Side-chain replacements in a minibinder against a Gordonia DUF222 protein

The starting design was a 70-residue minibinder that laid two helices across the DUF222 domain-containing protein from Gordonia. All structures and binding effects described here were computed, and none was measured.

Target sequence: MTDTTEHDLPGTRQAFRDAIHSLIGRTRTLIERDNGATEPAWGDPLYTQLREYIAGAQGTGNGSHARSMPPVVLDAVDLCDQIDRTVRDWVSPINVTGTVGRLAWLEETQFRPQDVPVLKARTADLTWWAARARELLDPPRRWTLPNPCPACGTAKVYRPDSAGETVRQPALQIGRHGCECQHCRTFWPPERFGILAGAIGATPIASGE

Starting binder sequence: QLPTEAPYLWIEQGNHALRQMQKAIDEYERKMAANGGYLSPDDRDDYESYRFNYPDLKAELRKTPGFKDQ

Folding the sequences together gives this model.
Amino acid sequence: MTDTTEHDLPGTRQAFRDAIHSLIGRTRTLIERDNGATEPAWGDPLYTQLREYIAGAQGTGNGSHARSMPPVVLDAVDLCDQIDRTVRDWVSPINVTGTVGRLAWLEETQFRPQDVPVLKARTADLTWWAARARELLDPPRRWTLPNPCPACGTAKVYRPDSAGETVRQPALQIGRHGCECQHCRTFWPPERFGILAGAIGATPIASGE
Amino acid sequence: QLPTEAPYLWIEQGNHALRQMQKAIDEYERKMAANGGYLSPDDRDDYESYRFNYPDLKAELRKTPGFKDQ
């Protein structure tokens, strides 16, 4: 069996450092100016944003402990707990505290070729955590349509909002990747938007239908 | 293999959604005018939601290459 671990170490280490940086490094967004030029804008690290999101949601209850949190906030708490517990298991030195400190320590750590499998596994975890955190902090944007679903006729559904309260919402919701009925789950991808528009345009918008 | 023409297809769907939101807003405003400014709580919630969502969706569409204001 040919050992390729030594060959893989430099690329594996770089991927690992990049994955750590995606969580604890400052975030960068390119902003397009009026003249068409792009510029970076810098923000808090992703892990910091996730923790601030959780803290802000708990503070919405006027400083008391949150008695009921929206499902998306509970998912964020669960993610942070998973990150913190897992990173603690990776690094336990007495003089390093907190998830950010442990990840920063790992970012500077020297690794050996036999460490490649562990680094790949840790990189996969970090990458998944970063992707999940981005999704929780900036969920794919959707807009509601006032029209009943042309497939099932449902106009409104009852769903939890971002605060966890059950609210009445329009069934049809659109985004860049398609439109979906929240009742019957019928989906119109972008290439079927013309069909959707025709079906909706024939249905009058009326309350009480 | 079909190419994804997402920018123009998204613009078409977005413009259609804006038209549907405007129609709903106009219908609620006509209903208020006929009833001394009154809307039921559900109708007012829906009306205010579309009043908020319309400019929000339009701002997102402006980020898409090829979008033209109407």
């Amino acid at each position: 069996m040919t050992d390729t671990t030594e060959h893989d170490l430099p690329g594996t280490r770089q991927a690992f450092r990049d994955a750590i940086h995606s969580l604890i490094g400052r975030t960068r967004t390119l902003i397009e100016r009026d003249n068409g030029a792009t510029e970076p804008a810098w923000g808090d690290p992703l892990y910091t944003q996730l923790r601030e999101y959780i803290a802000g949601a708990q503070g919405t209850g006027n400083g008391s402990h949150a008695r009921s949190m929206p499902p998306v906030v509970l998912d964020a708490v669960d993610l942070c707990d998973q990150i913190d517990r897992t990173v603690r298991d990776w690094v336990s030195p007495i003089n390093v505290t907190g998830t950010v400190g442990r990840l920063a320590w790992l970012e500077e750590t020297q690794f050996r070729p036999q460490d490649v499998p562990v680094l790949k596994a840790r990189t996969a975890d970090l990458t998944w955590w970063a992707a999940r955190a981005r999704e929780l902090l900036d969920p794919p944007r959707r807009w509601t349509l006032p029209n009943p679903c042309p497939a099932c006729g449902t106009a409104k559904v009852y769903r939890p909002d971002s605060a966890g309260e059950t609210v009445r919402q329009p069934a049809l919701q659109i985004g860049r990747h398609g439109c979906e009925c929240q009742h019957c789950r019928t989906f119109w991808p972008p290439e079927r938007f013309g069909i959707l528009a025709g079906a909706i345009g024939a249905t009058p918008i009326a309350s009480g239908e | 293999q079909l190419p994804t023409e997402a920018p123009y297809l998204w613009i078409e769907q977005g413009n259609h959604a804006l038209r549907q939101m405007q129609k709903a807003i106009d219908e609620y405003e006509r209903k208020m005018a006929a009833n001394g400014g009154y809307l039921s709580p559900d109708d007012r919630d829906d009306y205010e939601s579309y009043r908020f969502n319309y400019p929000d969706l339009k701002a997102e569409l402006r980020k898409t290459p090829g979008f033209k204001d109407q």

On the binder's first helix, W10 rested against target W143 and the stretch from I174 to R176, while Q13 and H16 met a hydrophobic surface that included target F193, A197 and I200. The second helix brought L57 onto target W143 and set acidic side chains opposite target R141, K156 and R168. Each variant was made from the best design so far, called the template, and compared with it. Below, residues belong to the binder unless marked as the target's.

The first variant combined Q20→E, D46→E and Y50→F. Q20 had hydrogen-bonded to target N147, D46 had formed salt bridges with target K156 and R168, and Y50 had lain against target L145, P146 and P170. By the model, this variant was far less likely to bind. It had no reliable bound arrangement, and the loss could not be assigned to any one replacement.

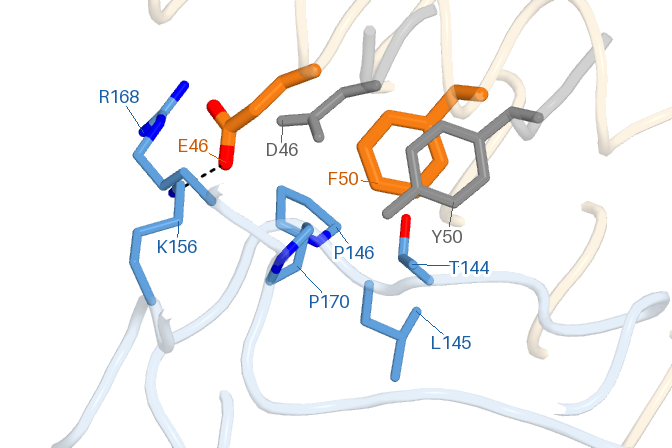
Y50→F and D46→E near target L145, P146, K156 and R168, with old side chains gray, new ones orange and target residues blue. Throughout, dashed lines are the polar contacts of just the one model drawn; the text counts only contacts that most of the models share.

L57→F put an aromatic ring in place of the leucine resting on target W143. Predicted binding was far worse, and the binder could not be placed with confidence. The space beside the tryptophan may suit the particular shape of leucine.

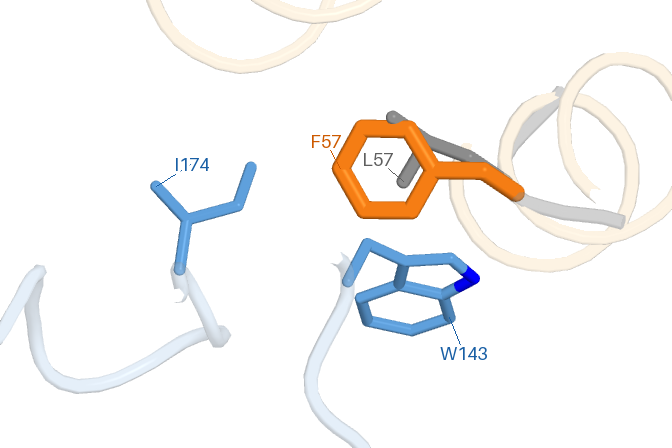
L57→F, laid onto the template's pose, with target W143 and I174.

D56→A removed a carboxylate that had paired with target R141 and hydrogen-bonded to target W143. The variant was predicted to bind far worse. No dependable complex emerged, plausibly because a nonpolar side chain can supply neither interaction.

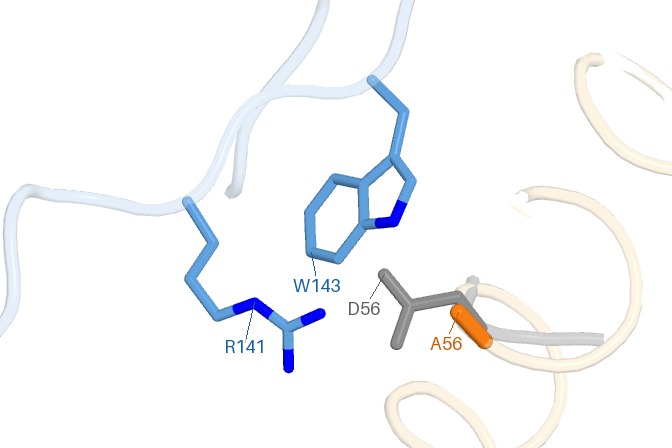
D56→A, laid onto the template's pose, with target R141 and W143.

E27→F replaced a glutamate that had only grazed target I205. The model made binding much less likely and left the binder's position uncertain. So slight an original contact did not explain the loss.

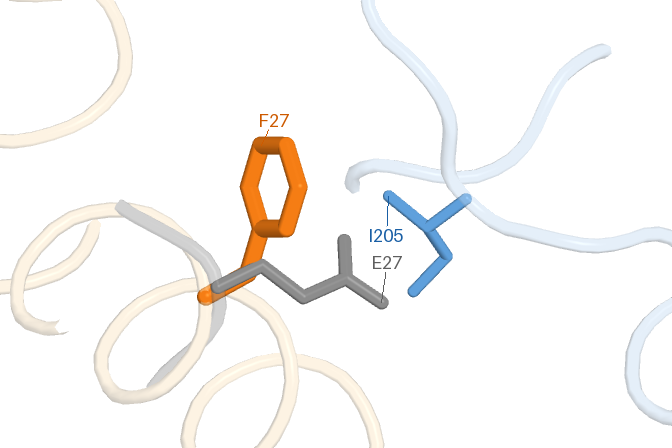
E27→F, laid onto the template's pose, with target I205.

H16→F changed the ring lying against target A197 and I200. This variant was predicted to bind better and became the template. F16 kept those neighbours and also reached target F193, while Q13 gained contact with target P190. Phenylalanine probably matched this hydrophobic patch better than histidine, whose ring nitrogens are costly to bury without hydrogen-bond partners.

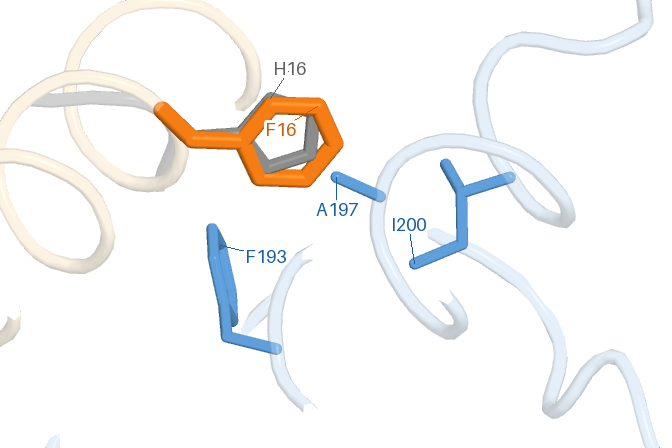
H16→F with target F193, A197 and I200.

E12→A, D46→N and L57→A came together. E12 had brushed target F193, D46 had paired with target K156 and R168, and L57 had leaned on target W143. Binding was far less likely, by the model, and no trustworthy pose was found. Losing the charge at 46 or the packing at 57 could have been responsible, but neither replacement was tried alone.

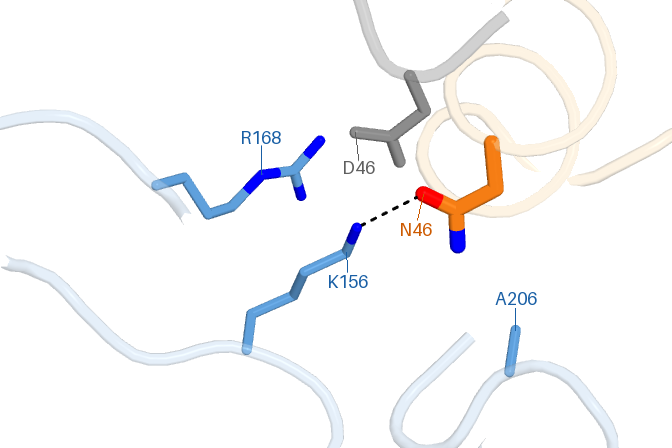
D46→N with target K156, R168 and A206.

P7→D altered a position early in the first helix that had made no lasting contact with the target. Predicted binding improved, and D7 joined F16 in the template. The aspartate formed a salt bridge with target R176, which likely explained the gain. Aspartate also tends to be comfortable near the start of a helix, where its charge complements the exposed backbone amides.

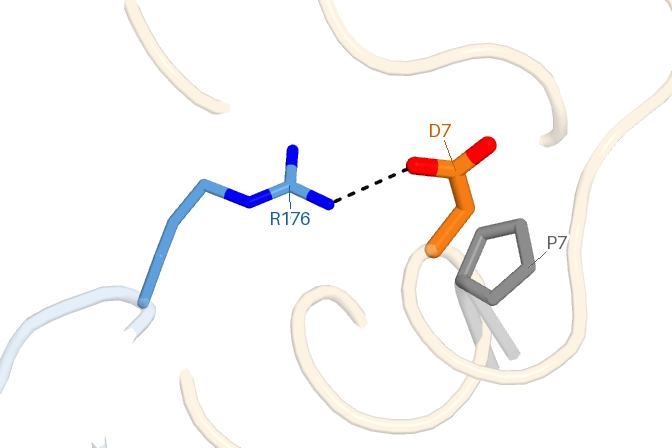
P7→D with target R176.

The next variant carried D45→E, Y50→F and N53→Q. In the template, D45 had a salt bridge to target R168, Y50 lay on target P146, and N53 scarcely reached target W143 and T144. The combination was more likely to bind, by the model, and all three replacements were carried forward. E45 kept the salt bridge, and F50 added target L145. Q53 settled against target W143 and hydrogen-bonded to target T144, including its backbone. Glutamine's extra reach may have helped, although the credit belonged to the set. Y50→F had also appeared in the first variant, so that loss had not ruled it out.

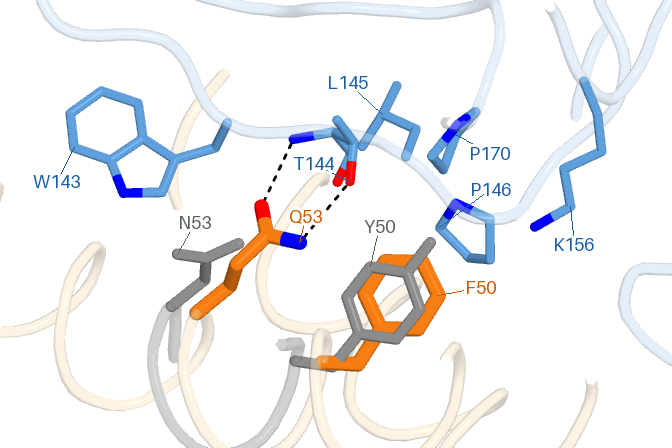
Y50→F and N53→Q with target W143, T144, L145 and P146.

Y38→K changed a loop residue with no steady partner on the target. Predicted binding was about the same, so the template kept Y38. The lysine found no partner either, though M21 picked up contact with target W143. Position 38 probably lay too far from the interface to matter much.

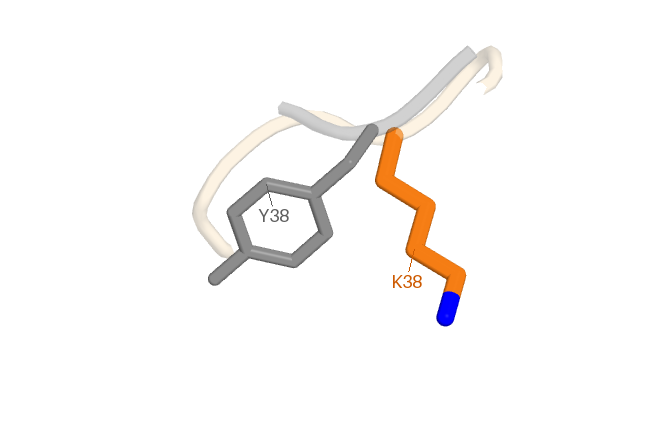
Y38→K, with no target residue close enough to be drawn.

Q53→K replaced the glutamine that lay against target W143 and hydrogen-bonded to target T144. The variant was far less likely to bind, by the model. K53 held no steady contact, the binder shifted, and D7 lost its salt bridge to target R176. Lysine cannot accept hydrogen bonds as an amide can, and its charge may have been unwelcome on a surface bearing several basic residues.

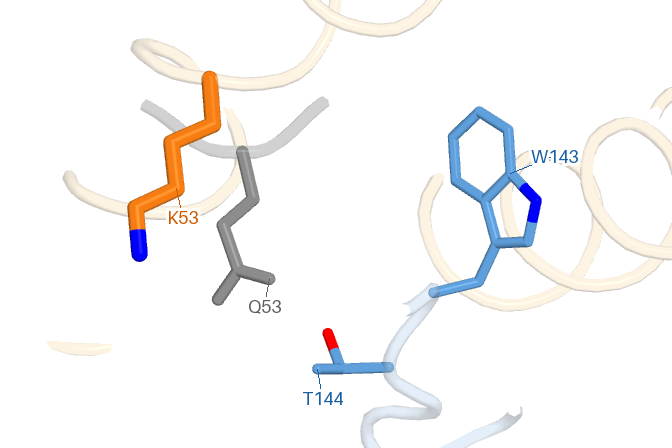
Q53→K with target W143 and T144.

D46→S, D56→L and L57→I were then combined. D46 had paired with target K156 and R168, D56 had engaged target R141 and W143, and L57 had sat against that same tryptophan. The prediction was for much worse binding, with no well-defined complex. Removing the acidic groups was a plausible cause, though the altered branching at 57 could also have contributed.

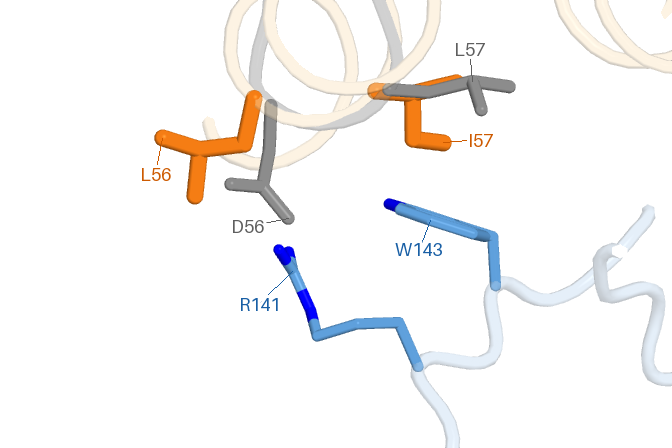
D56→L and L57→I, laid onto the template's pose, with target R141 and W143.

Q13→Y enlarged a side chain that touched target P190 and F193. The model found binding about as likely as before, and Q13 stayed. The tyrosine additionally reached target I174, G178, P189 and L196 and hydrogen-bonded to the backbone of target W188. The contacts did not explain why this wider footprint brought no gain.

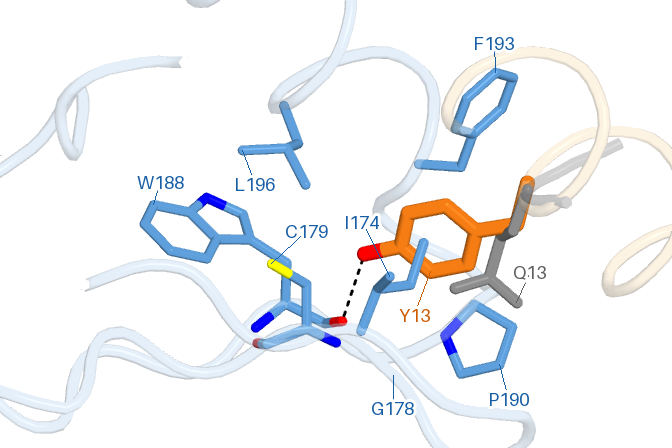
Q13→Y with target I174, W188, P190, F193 and L196.

A17→V added bulk where alanine had only skimmed target L145 and I174. Predicted binding was essentially unchanged, and the replacement was not kept. Valine pressed more closely on those residues, but Q20 lost its hydrogen bond to target N147. The gain and the loss may have cancelled.

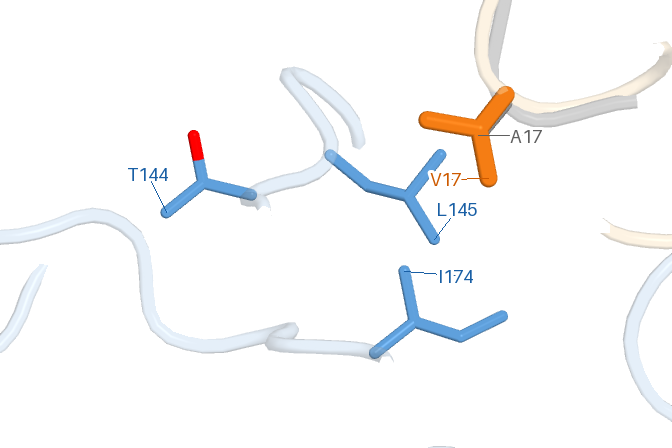
A17→V with target T144, L145 and I174.

E45→L exchanged the glutamate paired with target R168 for a hydrophobic residue. This variant was predicted to bind far worse. Leucine hardly reached the arginine, the binder moved, and hydrogen bonds from D42 to target R168 and from Q20 to target N147 disappeared. Since aspartate and glutamate had each made the salt bridge, a negative charge here probably helped hold the binder in position.

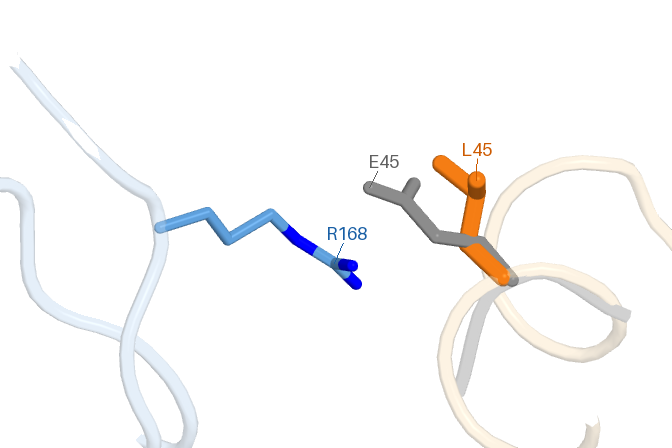
E45→L with target R168, the template laid onto the new pose.

L57→Q substituted a polar amide for the leucine on target W143. By the model, binding became much less likely. Glutamine still touched the tryptophan, but the binder slid, and D7 and W10 came away from target R176. Taken with L57→F, this suggested that mere contact was insufficient and that both shape and hydrophobicity mattered here.

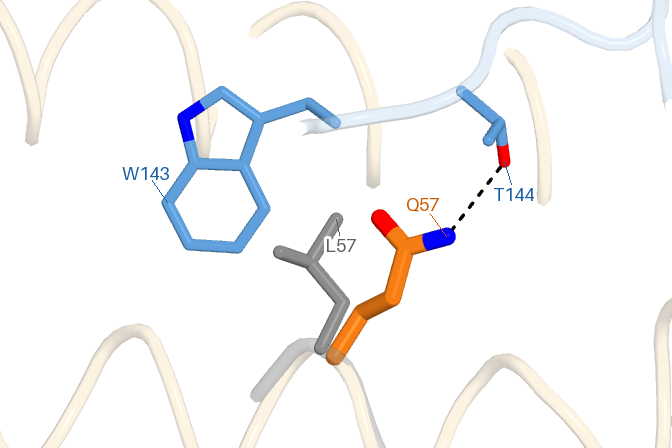
L57→Q with target W143 and T144, the template laid onto the new pose.

Another variant joined A6→D, D56→V and T64→R. A6 and the loop residue T64 had been at the fringe of target R176, while D56 had bonded to target R141 and W143. Predicted binding was far worse, and no convincing placement emerged. The loss of D56 may have sufficed, as it had in D56→A, but the other replacements could not be cleared.

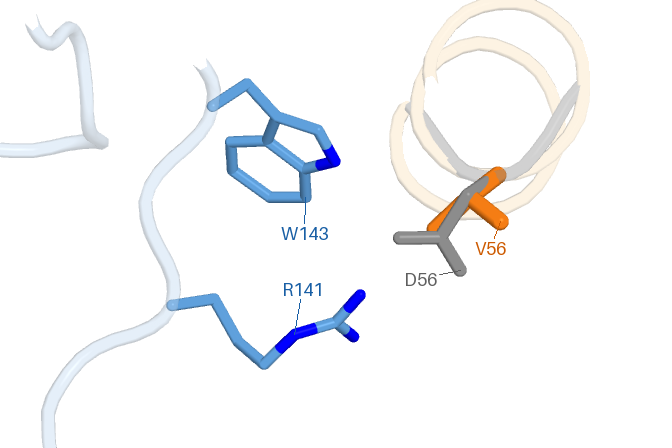
D56→V, laid onto the template's pose, with target R141 and W143.

W10→D put a small acid in place of the ring spanning target W143, G175 and R176. The variant was predicted to bind worse. D10 lay against target P190 instead, while L9 left that proline for target W143 and G175. Leucine may have only partly made up for the broad surface of the tryptophan.

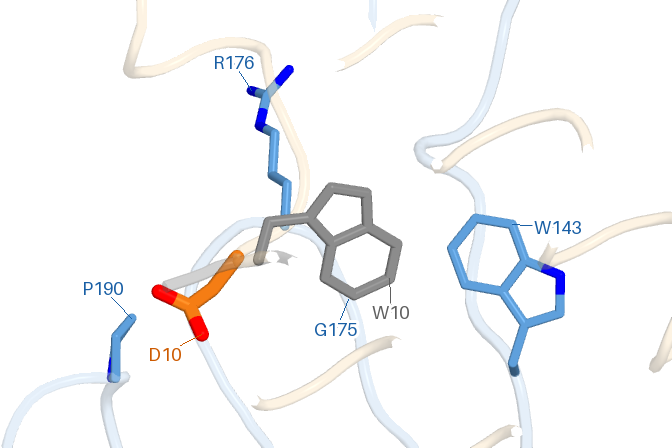
W10→D with target W143, G175, R176 and P190.

The best design overall carried P7→D, H16→F, D45→E, Y50→F and N53→Q, and it was predicted to bind far better than the start.

Final binder sequence: QLPTEADYLWIEQGNFALRQMQKAIDEYERKMAANGGYLSPDDREDYESFRFQYPDLKAELRKTPGFKDQ

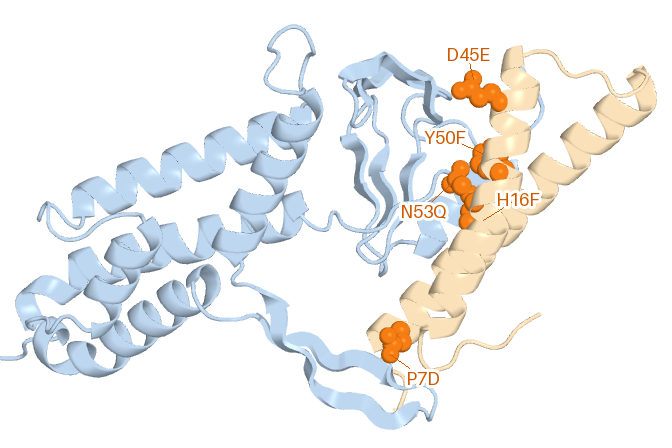
The whole final complex, with the target pale blue, the binder pale orange and side chains that differ from the start as orange spheres.

The predictions favored a binder that met this target's basic residues with acids: D7 for target R176, D42, E45 and D46 around target R168 and K156, and D56 and E60 for target R141. They also favored hydrophobic packing, with F16 on the patch formed by target F193, A197 and I200, and with W10 and L57 against target W143. At 53 they preferred a neutral amide able to hydrogen-bond to target T144, accompanied in the best design by F50 on target L145 and P146.

Extra bulk at 13 or 17 brought no predicted benefit. The changes to avoid, by the model, were removing the acid at 45 or 56, placing lysine at 53 or phenylalanine at 27, trading W10 for a small acid, and giving position 57 a bulkier or more polar side chain than leucine.